Substitutions in an antibody Fv directed at a thioredoxin domain protein

The target is a thioredoxin domain protein from Archaeoglobaceae: MIKAIVFTSDSCPYCRIFEKIVLNELKRKFPIEFEVVNISKNPDLAEKFNIEIVPTLILVKDGKVIGGFMGFSDLKTAEAAIKKQLKANCYGKCP

The starting Fv, with VH and VL each numbered sequentially: VH: EVQLVESGGGLVQPGGSLRLSCAASGFTFSDYYMHWVRQAPGKGLEWVAGIRPYSGRTYYADSVKGRFTISADTSKNTAYLQMNSLRAEDTAVYYCARYSLEAMKSDLYWGQGTLVTVSS VL: DIQMTQSPSSLSASVGDRVTITCRASQDIIMMVAWYQQKPGKAPKLLISWTNKLQSGVPSRFSGSGSGTDFTLTISSLQPEDFATYYCQQIRGYPYTFGQGTKVEIK

Predicted starting complex, target first:
């Protein structure tokens, strides 16, 4: 099963824009779980996945990072990236 | 305004110790990466050590691992580099630097450096 | 560790020339590269972060491009004050390695 993890922080105005403009639409479009992690409050999880920059979205399958993107992108670019990565990793085998 | 001021450099014998300081102002210290970078005379830039924001976990280049310790005192807005078992090849100008977590708007500030000379 | 291979190691060019310096990362660093200029006896100066984000006060003749593993710094019309050594640095992950530098000499 593929899950999205989105990393943000308290000191990131760009993250607030990403959440409102991009993340909400991705949640509506893609039938996968989305987990939002604030690295100001959970730095160990960010370190586990080697997250250096916020906002960052990663796609995880069976505990393994299979894709994602860093930084703010427009919605079309983000949708295209996730769609491509889901297709590449779920052909005939997605839950 | 953001400022980084390195201090504590000087002449030291091989095998000796020295502690560098990086006094910072104009930002919330724990929200940023803090790094040390050095440059030996006539050589290129070498990343030495860093502290991650929030967790405070430290990382080192292989060339200094076990001999150098980076630390921070957030109450003083100051980062430190404790250098032990110094060798001639550690002779360099040492810079501290601040790096932001925020994508595409990363602010990177450097100090002016402090010279460390390791010589008999 | 991510290795940064910078080329050329040195070059000579005339005022007005277009100069291109390249860096190749041993692993995908997305767009997480910074470029520095260093003049003799001076501290390094940040020119560009995040591949192509020009720092305040840096002349517009400097630009950066690339993604993934291949990155370039371009000086569109070389000026006498651009005599310096240039470094790339990956900022993707520890250790935050630098390229070995490119010395630019002006006739």
């Amino acid at each position: 099963m593929i899950k999205a993890i989105v990393f943000t922080s308290d000191s990131c105005p760009y993250c607030r824009i990403f959440e409102k403009i991009v993340l909400n639409e991705l949640k509506r479009k893609f039938p996968i779980e989305f987990e939002v992690v604030n690295i100001s409050k959970n730095p160990d999880l960010a370190e586990k996945f080697n997250i250096e920059i916020v906002p960052t979205l990663i796609l995880v399958k069976d505990g393994k990072v299979i894709g994602g993107f860093m930084g703010f992108s427009d919605l079309k670019t983000a949708e295209a990236a996730i769609k491509k990565q889901l297709k590449a990793n779920c052909y005939g085998k997605c839950p | 305004e953001v400022q980084l001021v390195e201090s504590g450099g000087g002449l030291v014998q091989p095998g000796g110790s020295l502690r560098l300081s990086c006094a910072a102002s104009g930002f919330t210290f724990s929200d940023y990466y803090m790094h040390w970078v050095r440059q030996a005379p006539g050589k290129g830039l070498e990343w030495v050590a860093g502290i991650r924001p929030y967790s405070g976990r430290t990382y080192y280049a292989d060339s200094v691992k076990g001999r150098f310790t980076i630390s921070a005192d957030t109450s003083k807005n100051t980062a430190y580099l404790q250098m032990n078992s110094l060798r001639a090849e550690d002779t360099a100008v040492y810079y501290c630097a601040r790096y932001s977590l925020e994508a595409m708007k990363s602010d990177l500030y450097w100090g002016q450096g402090t010279l460390v000379t390791v010589s008999s | 560790d991510i290795q940064m291979t910078q080329s050329p190691s040195s070059l000579s060019a005339s005022v007005g020339d277009r100069v291109t310096i390249t860096c190749r990362a041993s692993q995908d660093i997305i767009m997480m590269v910074a470029w520095y200029q260093q003049k003799p006896g001076k501290a390094p100066k940040l020119l560009i972060s995040w591949t192509n984000k020009l720092q305040s006060g840096v002349p517009s003749r400097f630009s950066g491009s690339g993604s993934g593993t291949d990155f370039t710094l371009t000086i569109s019309s070389l000026q006498p004050e651009d005599f310096a050594t240039y470094y790339c640095q990956q900022i993707r992950g520890y250790p935050y390695t630098f390229g070995q530098g490119t010395k630019v000499e002006i006739k």

The structures here are models, and every effect on binding is a prediction drawn from them rather than a measurement.

Q: VH D107, in CDR-H3, has no stable contact with the target. Should VH D107G be considered a downgrade?

A: No, it is a predicted upgrade and becomes the working design. Glycine makes no contact either, but VH S30 and D31 gain hydrogen bonds to target S40, while VH R57 loses target E47. A more flexible loop may let the Fv settle differently.

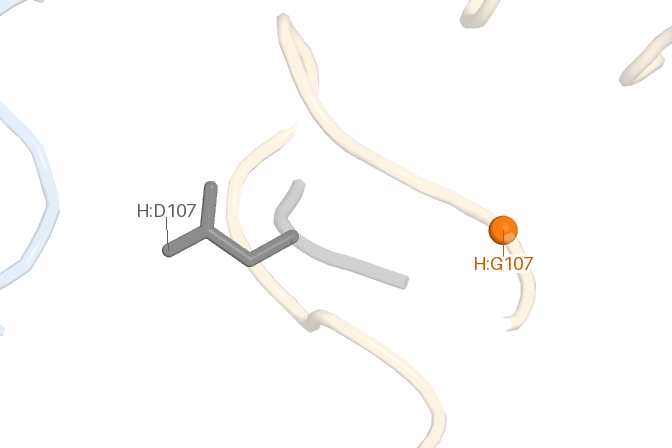
VH D107G, with no target residue near enough to draw; close-ups show old side chains gray, new ones orange and target residues blue. Each close-up shows one of several predicted models, with close polar atoms joined by dashes; some don't hold up in repeat predictions, and the text doesn't count them.

Q: VH L101 lies against target I39 and E52 and shares a backbone hydrogen bond with target V54. With VH L101A, would binding suffer?

A: Yes, predicted binding suffers. Alanine keeps the backbone bond but gives up the packing, which may matter in this setting.

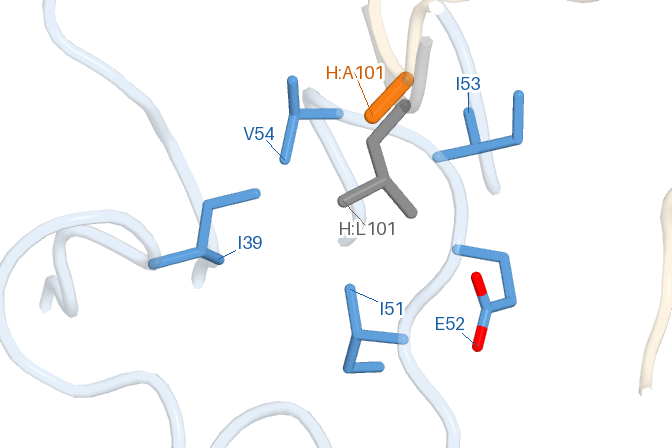
VH L101A beside target I39, E52 and V54.

Q: VH Y99 hydrogen-bonds to the target E52 backbone, VH S106 grazes target I53, and VL R92 grazes E52. Is VH Y99G+S106K with VL R92Y tolerated?

A: No, predicted affinity falls sharply. The complex cannot be modelled reliably, so contacts cannot tell us which substitution is responsible.

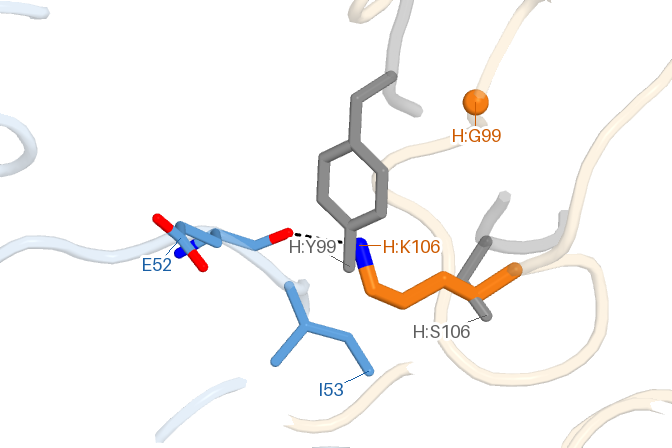
VH Y99G+S106K beside target E52 and I53.

Q: VH Y33 rests on target E47 and bonds to the target I51 backbone, while VL Y96 hydrogen-bonds to target E52. Would VH Y33K with VL Y96F make a stronger or weaker candidate?

A: Weaker, the models suggest. Lysine forms a salt bridge with E52, but phenylalanine lacks the hydroxyl that bonded there. The new charge pair apparently cannot replace what the tyrosines supplied.

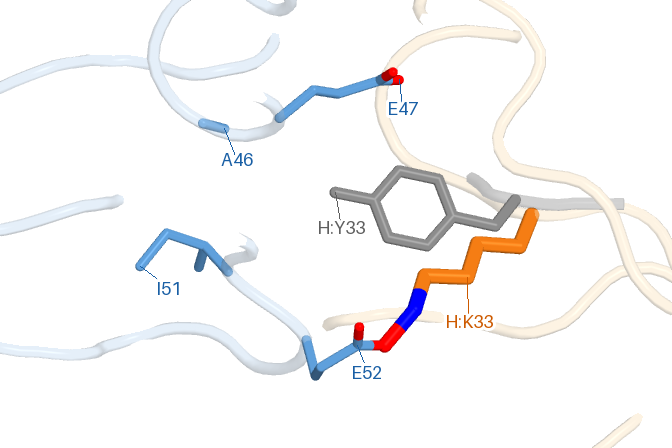
VH Y33K beside target E47, I51 and E52.

Q: VH Y99 bonds to the target E52 backbone, while VL M31 and I91 make no lasting contact. Is VH Y99R with VL M31K+I91S a downgrade?

A: No, it is a computed upgrade, and all three are carried forward. Arginine keeps the bond, the VL pair stays out of contact, and VH Y33 and R52 gain hydrogen bonds to target E52 and I51, respectively. Positive charge may suit this acidic patch, though no single substitution can claim the gain.

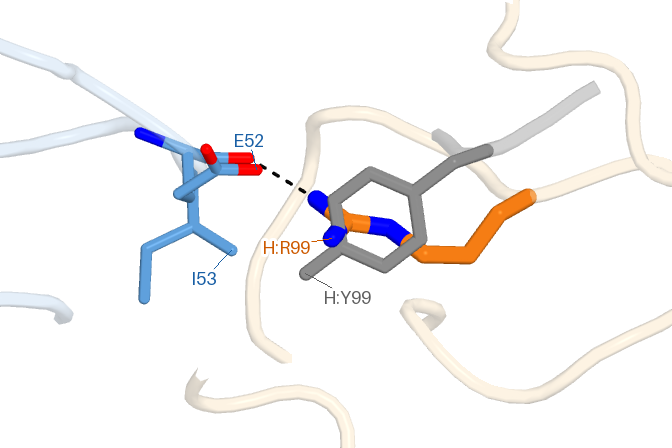
VH Y99R beside target E52 and I53.

Q: VH R52, in CDR-H2, forms a salt bridge with target E52 and bonds to the target I51 backbone. Would VH R52V hurt binding?

A: Yes, binding is expected to suffer. Valine, short and nonpolar, makes neither interaction, which probably explains the loss.

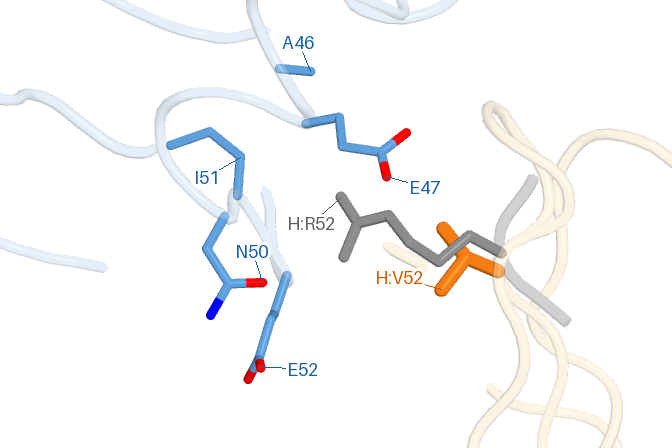
VH R52V beside target E47, I51 and E52.

Q: VH R99 bonds to the target E52 backbone, VL M32 sits against target I53, and VL Y94 brushes E52. Is VH R99Y with VL M32P+Y94L tolerated?

A: No, much predicted affinity is lost. Tyrosine drops the bond, proline touches target I53 and M70, and leucine still only brushes E52. VH Y33 also loses its E52 bonds and VH D31 nears the like-charged target D10, both plausible costs.

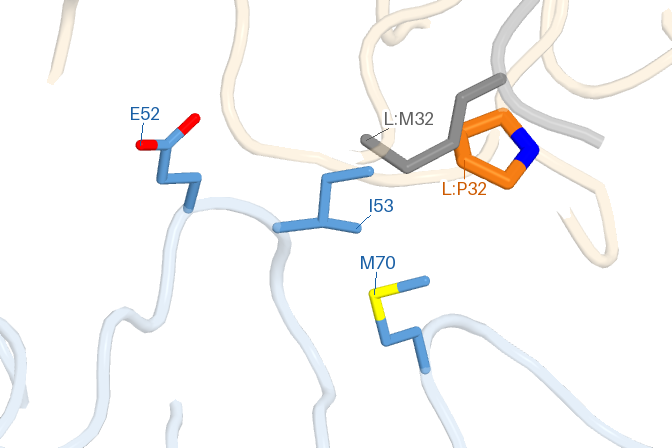
VL M32P beside target E52, I53 and M70.

Q: VH L101 now touches target I39 and bonds to the target V54 backbone. Would VH L101V bind more strongly or more weakly?

A: More weakly, by prediction. Valine keeps both contacts and adds packing against V54, so the local contacts do not explain it. Elsewhere, VH Y33 loses a hydrogen bond to target E52.

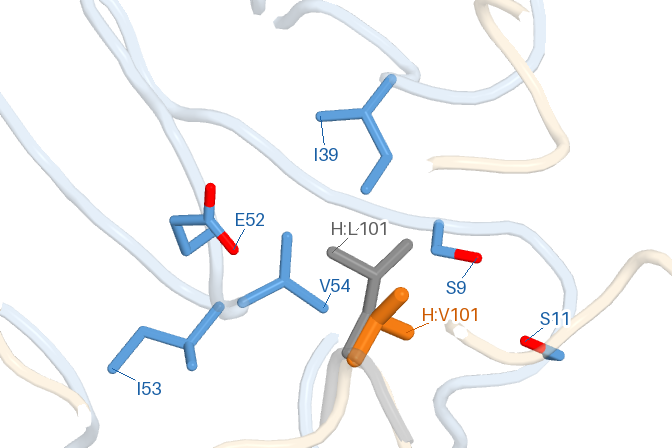
VH L101V beside target I39 and V54.

Q: VH Y54, in CDR-H2, covers target I39, S40 and P43. Should we count VH Y54E as a downgrade?

A: Yes, a predicted downgrade. Glutamate only skims I39 and P43, and the salt bridge from VH R52 to target E52 disappears. A charged group probably suits this largely nonpolar patch poorly.

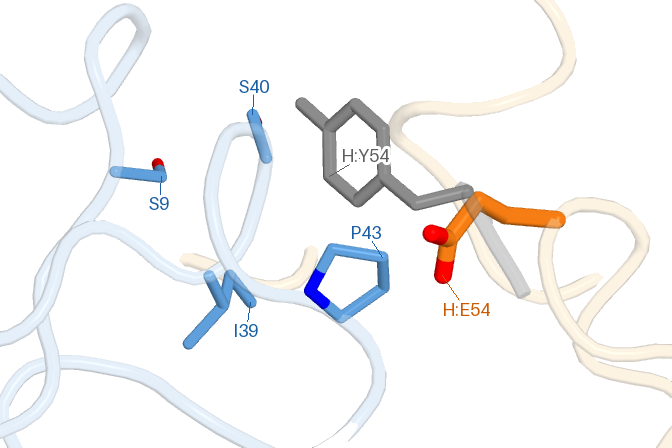
VH Y54E beside target I39, S40 and P43.

Q: If that same tyrosine over target I39, S40 and P43 loses only its hydroxyl, through VH Y54F, would binding suffer?

A: Yes, modelled binding suffers. Phenylalanine retains only P43, and VH R52 again loses its salt bridge. The hydroxyl may help position the ring and its loop.

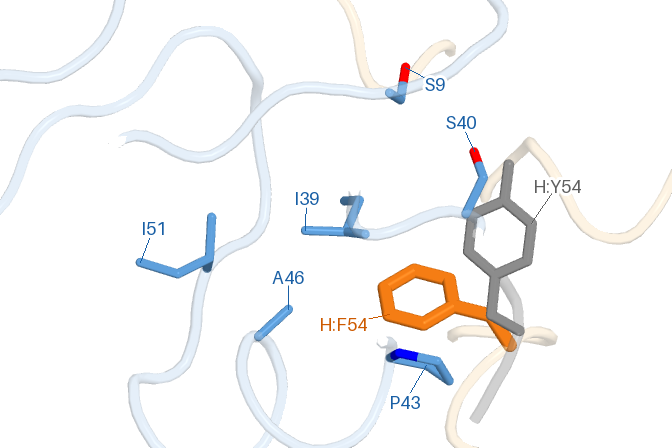
VH Y54F beside target I39, S40 and P43.

Q: In CDR-H3, VH L101 contacts target I39 and V54, and VH E102 lies against target C12 and Y14. Is VH L101V+E102L tolerated?

A: No, computed affinity drops steeply, and no trustworthy arrangement of the complex emerges. VH L101V alone costs less, so replacing the glutamate probably adds to the damage.

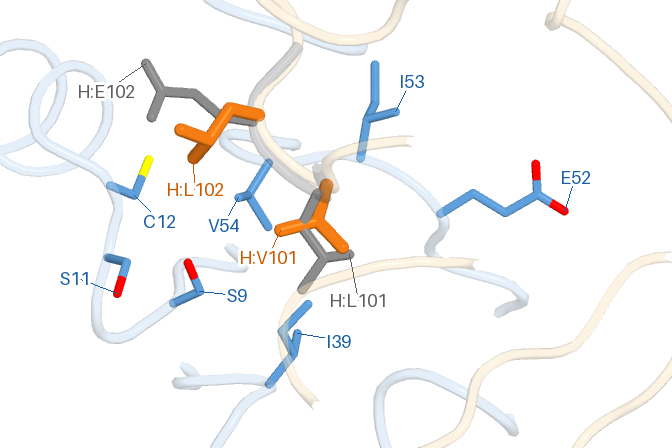
VH L101V+E102L beside target C12, I39 and V54.

Q: VL M32, in CDR-L1, leans on target I53. Would VL M32R be a stronger or weaker candidate?

A: Weaker, the prediction suggests. Arginine gains a salt bridge with target E52 and touches target M70, but VH Y33 and R52 lose hydrogen bonds to target E52 and I51. The newcomer may disrupt an established network.

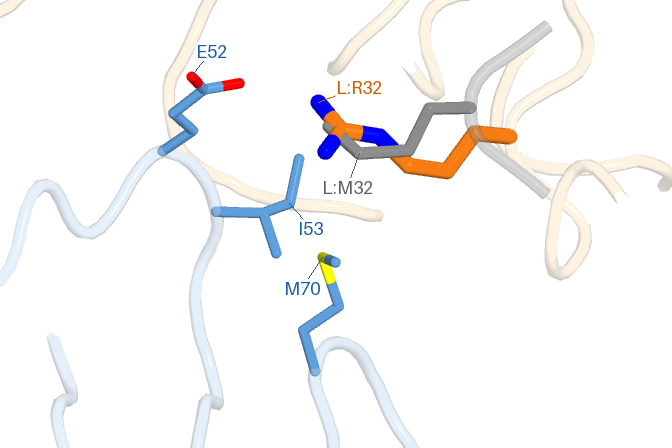
VL M32R beside target E52, I53 and M70.

Q: VH S55 hydrogen-bonds to target E47, and VH L101 contacts target I39 and V54. Is VH S55T+L101V a downgrade from the working design?

A: Yes, in the models it is. Threonine loses E47 and just reaches target P43, while valine keeps both partners. Because VH L101V is unfavorable alone, threonine's share is unclear.

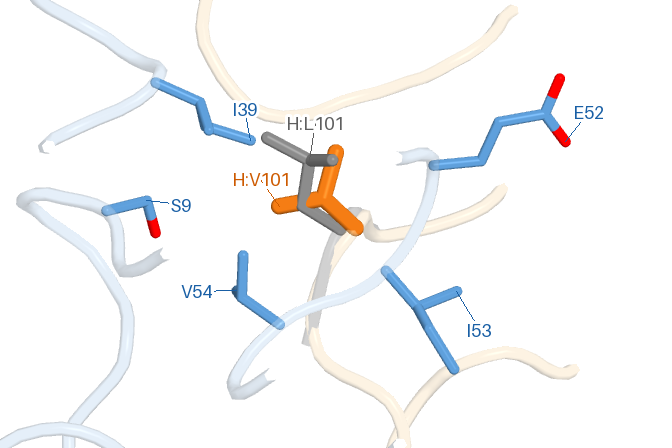
VH L101V beside target I39, E52 and V54.

Q: VH Y54 covers target I39, S40 and P43, VH R99 bonds to the target E52 backbone, and VL Y94 brushes E52. Would binding suffer under VH Y54F+R99N with VL Y94S?

A: Yes, predicted binding suffers badly. Phenylalanine keeps only P43, and asparagine and serine hold no contact. The loss exceeds that from VH Y54F alone, perhaps because the shorter side chains cannot reach E52.

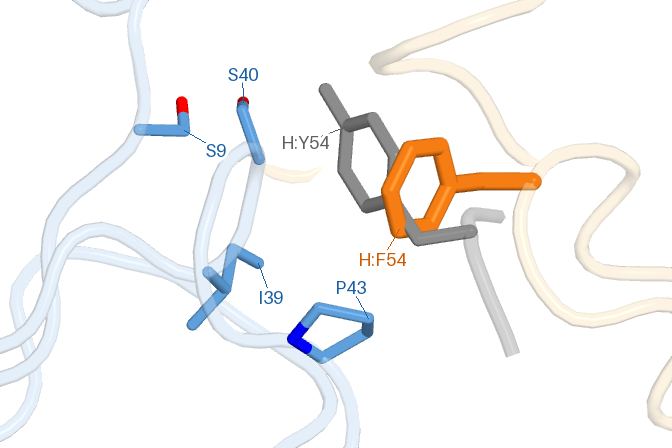
VH Y54F beside target S9, I39, S40 and P43.

Q: VH L101 touches target I39 and bonds to the target V54 backbone, while VL I30 grazes target M70. Is VH L101A with VL I30N tolerated?

A: Yes, predicted affinity even improves, and both join the working design. Alanine keeps only the backbone bond, asparagine still grazes M70, and VH R99 gains packing against target E52. Alanine alone was unfavorable in the second step, so VL I30N or the substitutions adopted in between may make the difference; the contacts do not settle which.

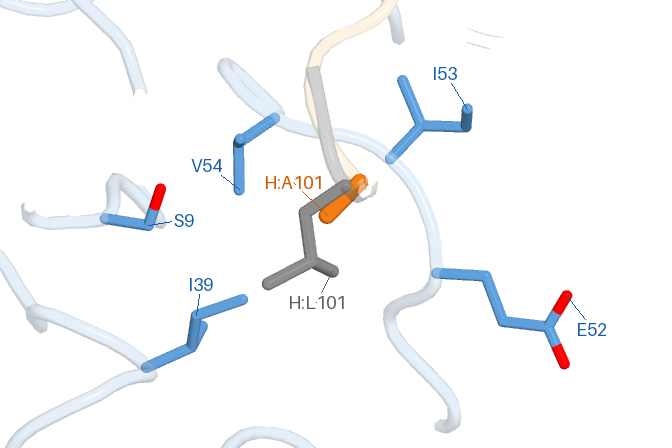
VH L101A beside target I39, E52 and V54.

Q: VH Y33 and R52 both engage target I51 and E52, and R52 now also reaches target E47 and N50. Would swapping them, as VH Y33R+R52Y, give a stronger or weaker candidate?

A: Far weaker, as computed. The relocated arginine pairs with E52, but tyrosine hardly reaches I51, and VH R99 loses its hydrogen bond and packing with E52. Where the charge sits seems to matter.

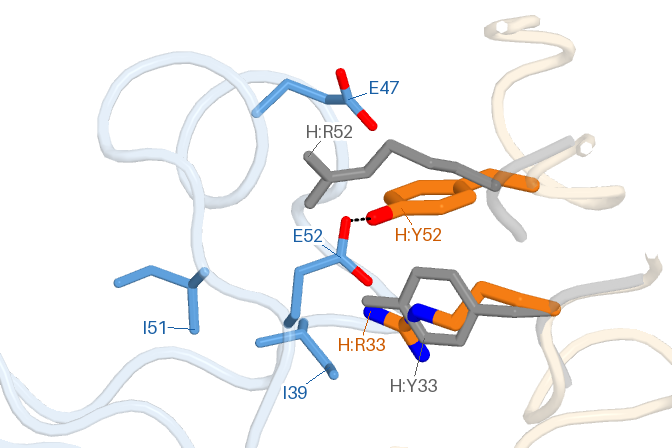
VH Y33R+R52Y beside target E47, I51 and E52.

Q: VL V33, in CDR-L1, makes no persistent target contact. Should VL V33L be considered a downgrade?

A: No, it is predicted to be essentially a lateral move, and it is not carried forward. Leucine also stays off the target, which probably explains the indifference.

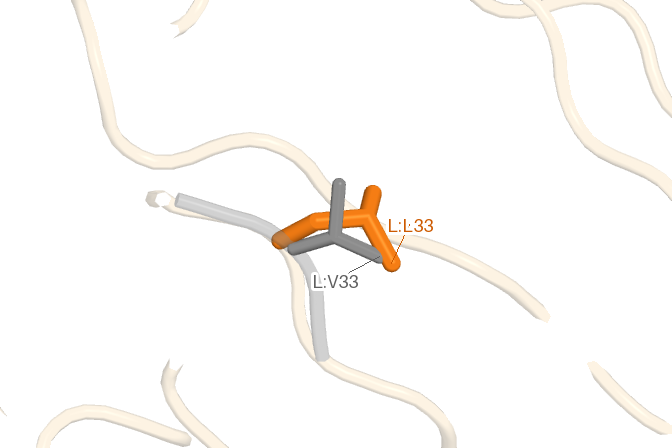
VL V33L, with no target residue near enough to draw.

Q: VH S55 rests against target E47 and hydrogen-bonds to it, while VH S106 grazes target I53. Would VH S55M+S106G hurt binding?

A: Yes, binding is expected to suffer. Methionine trades E47 for target P43, glycine makes no contact, and VH R99 loses its bond to the target E52 backbone. The lost hydrogen bonds may outweigh the new packing, though neither substitution is tested alone.

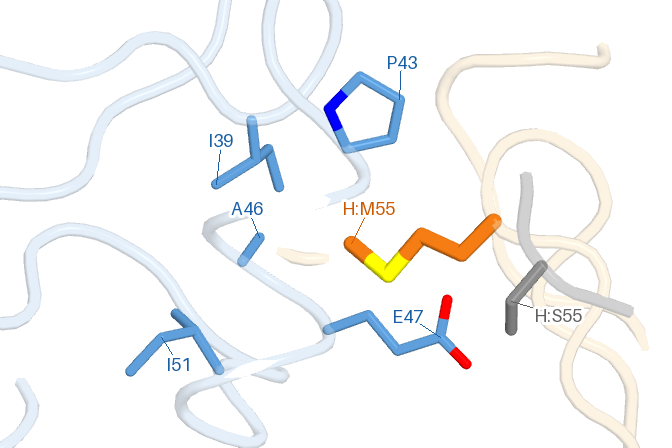
VH S55M beside target P43 and E47.

The best design overall carries VH Y99R+L101A+D107G and VL I30N+M31K+I91S. It is predicted to bind far better than the starting Fv, with moderate confidence in the modelled interface.

Its sequence is: VH: EVQLVESGGGLVQPGGSLRLSCAASGFTFSDYYMHWVRQAPGKGLEWVAGIRPYSGRTYYADSVKGRFTISADTSKNTAYLQMNSLRAEDTAVYYCARRSAEAMKSGLYWGQGTLVTVSS VL: DIQMTQSPSSLSASVGDRVTITCRASQDINKMVAWYQQKPGKAPKLLISWTNKLQSGVPSRFSGSGSGTDFTLTISSLQPEDFATYYCQQSRGYPYTFGQGTKVEIK

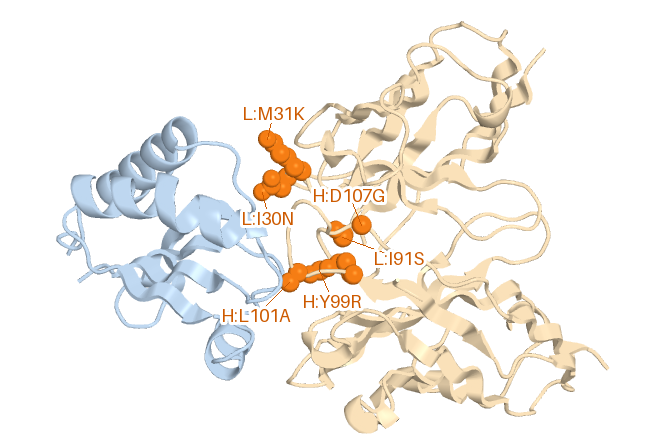
The final complex, with the target pale blue, the binder pale orange and side chains that differ from the start as orange spheres.

The predictions favor a binder that surrounds target E52 with well-placed positive charges and hydrogen-bond donors: arginines at VH 52 and 99, and tyrosines at VH 33 and VL 94. They also favor tyrosine at VH 54, against target P43, and appear to favor a small polar serine at VH 55, beside target E47. VH 101 and 103 hold target V54 through backbone bonds, with the choice of leucine or alanine at VH 101 depending on context. VH E102 and M104 cover target C12 and Y14, while the nonpolar VL M32 and W50 cover target I53.

The predictions argue against removing or relocating VH R52, replacing VH Y54 even with phenylalanine, and placing valine at VH 101, especially alongside leucine at VH 102. They also disfavor adding a salt bridge to target E52, as VL M32R does, at the expense of the hydrogen bonds already there.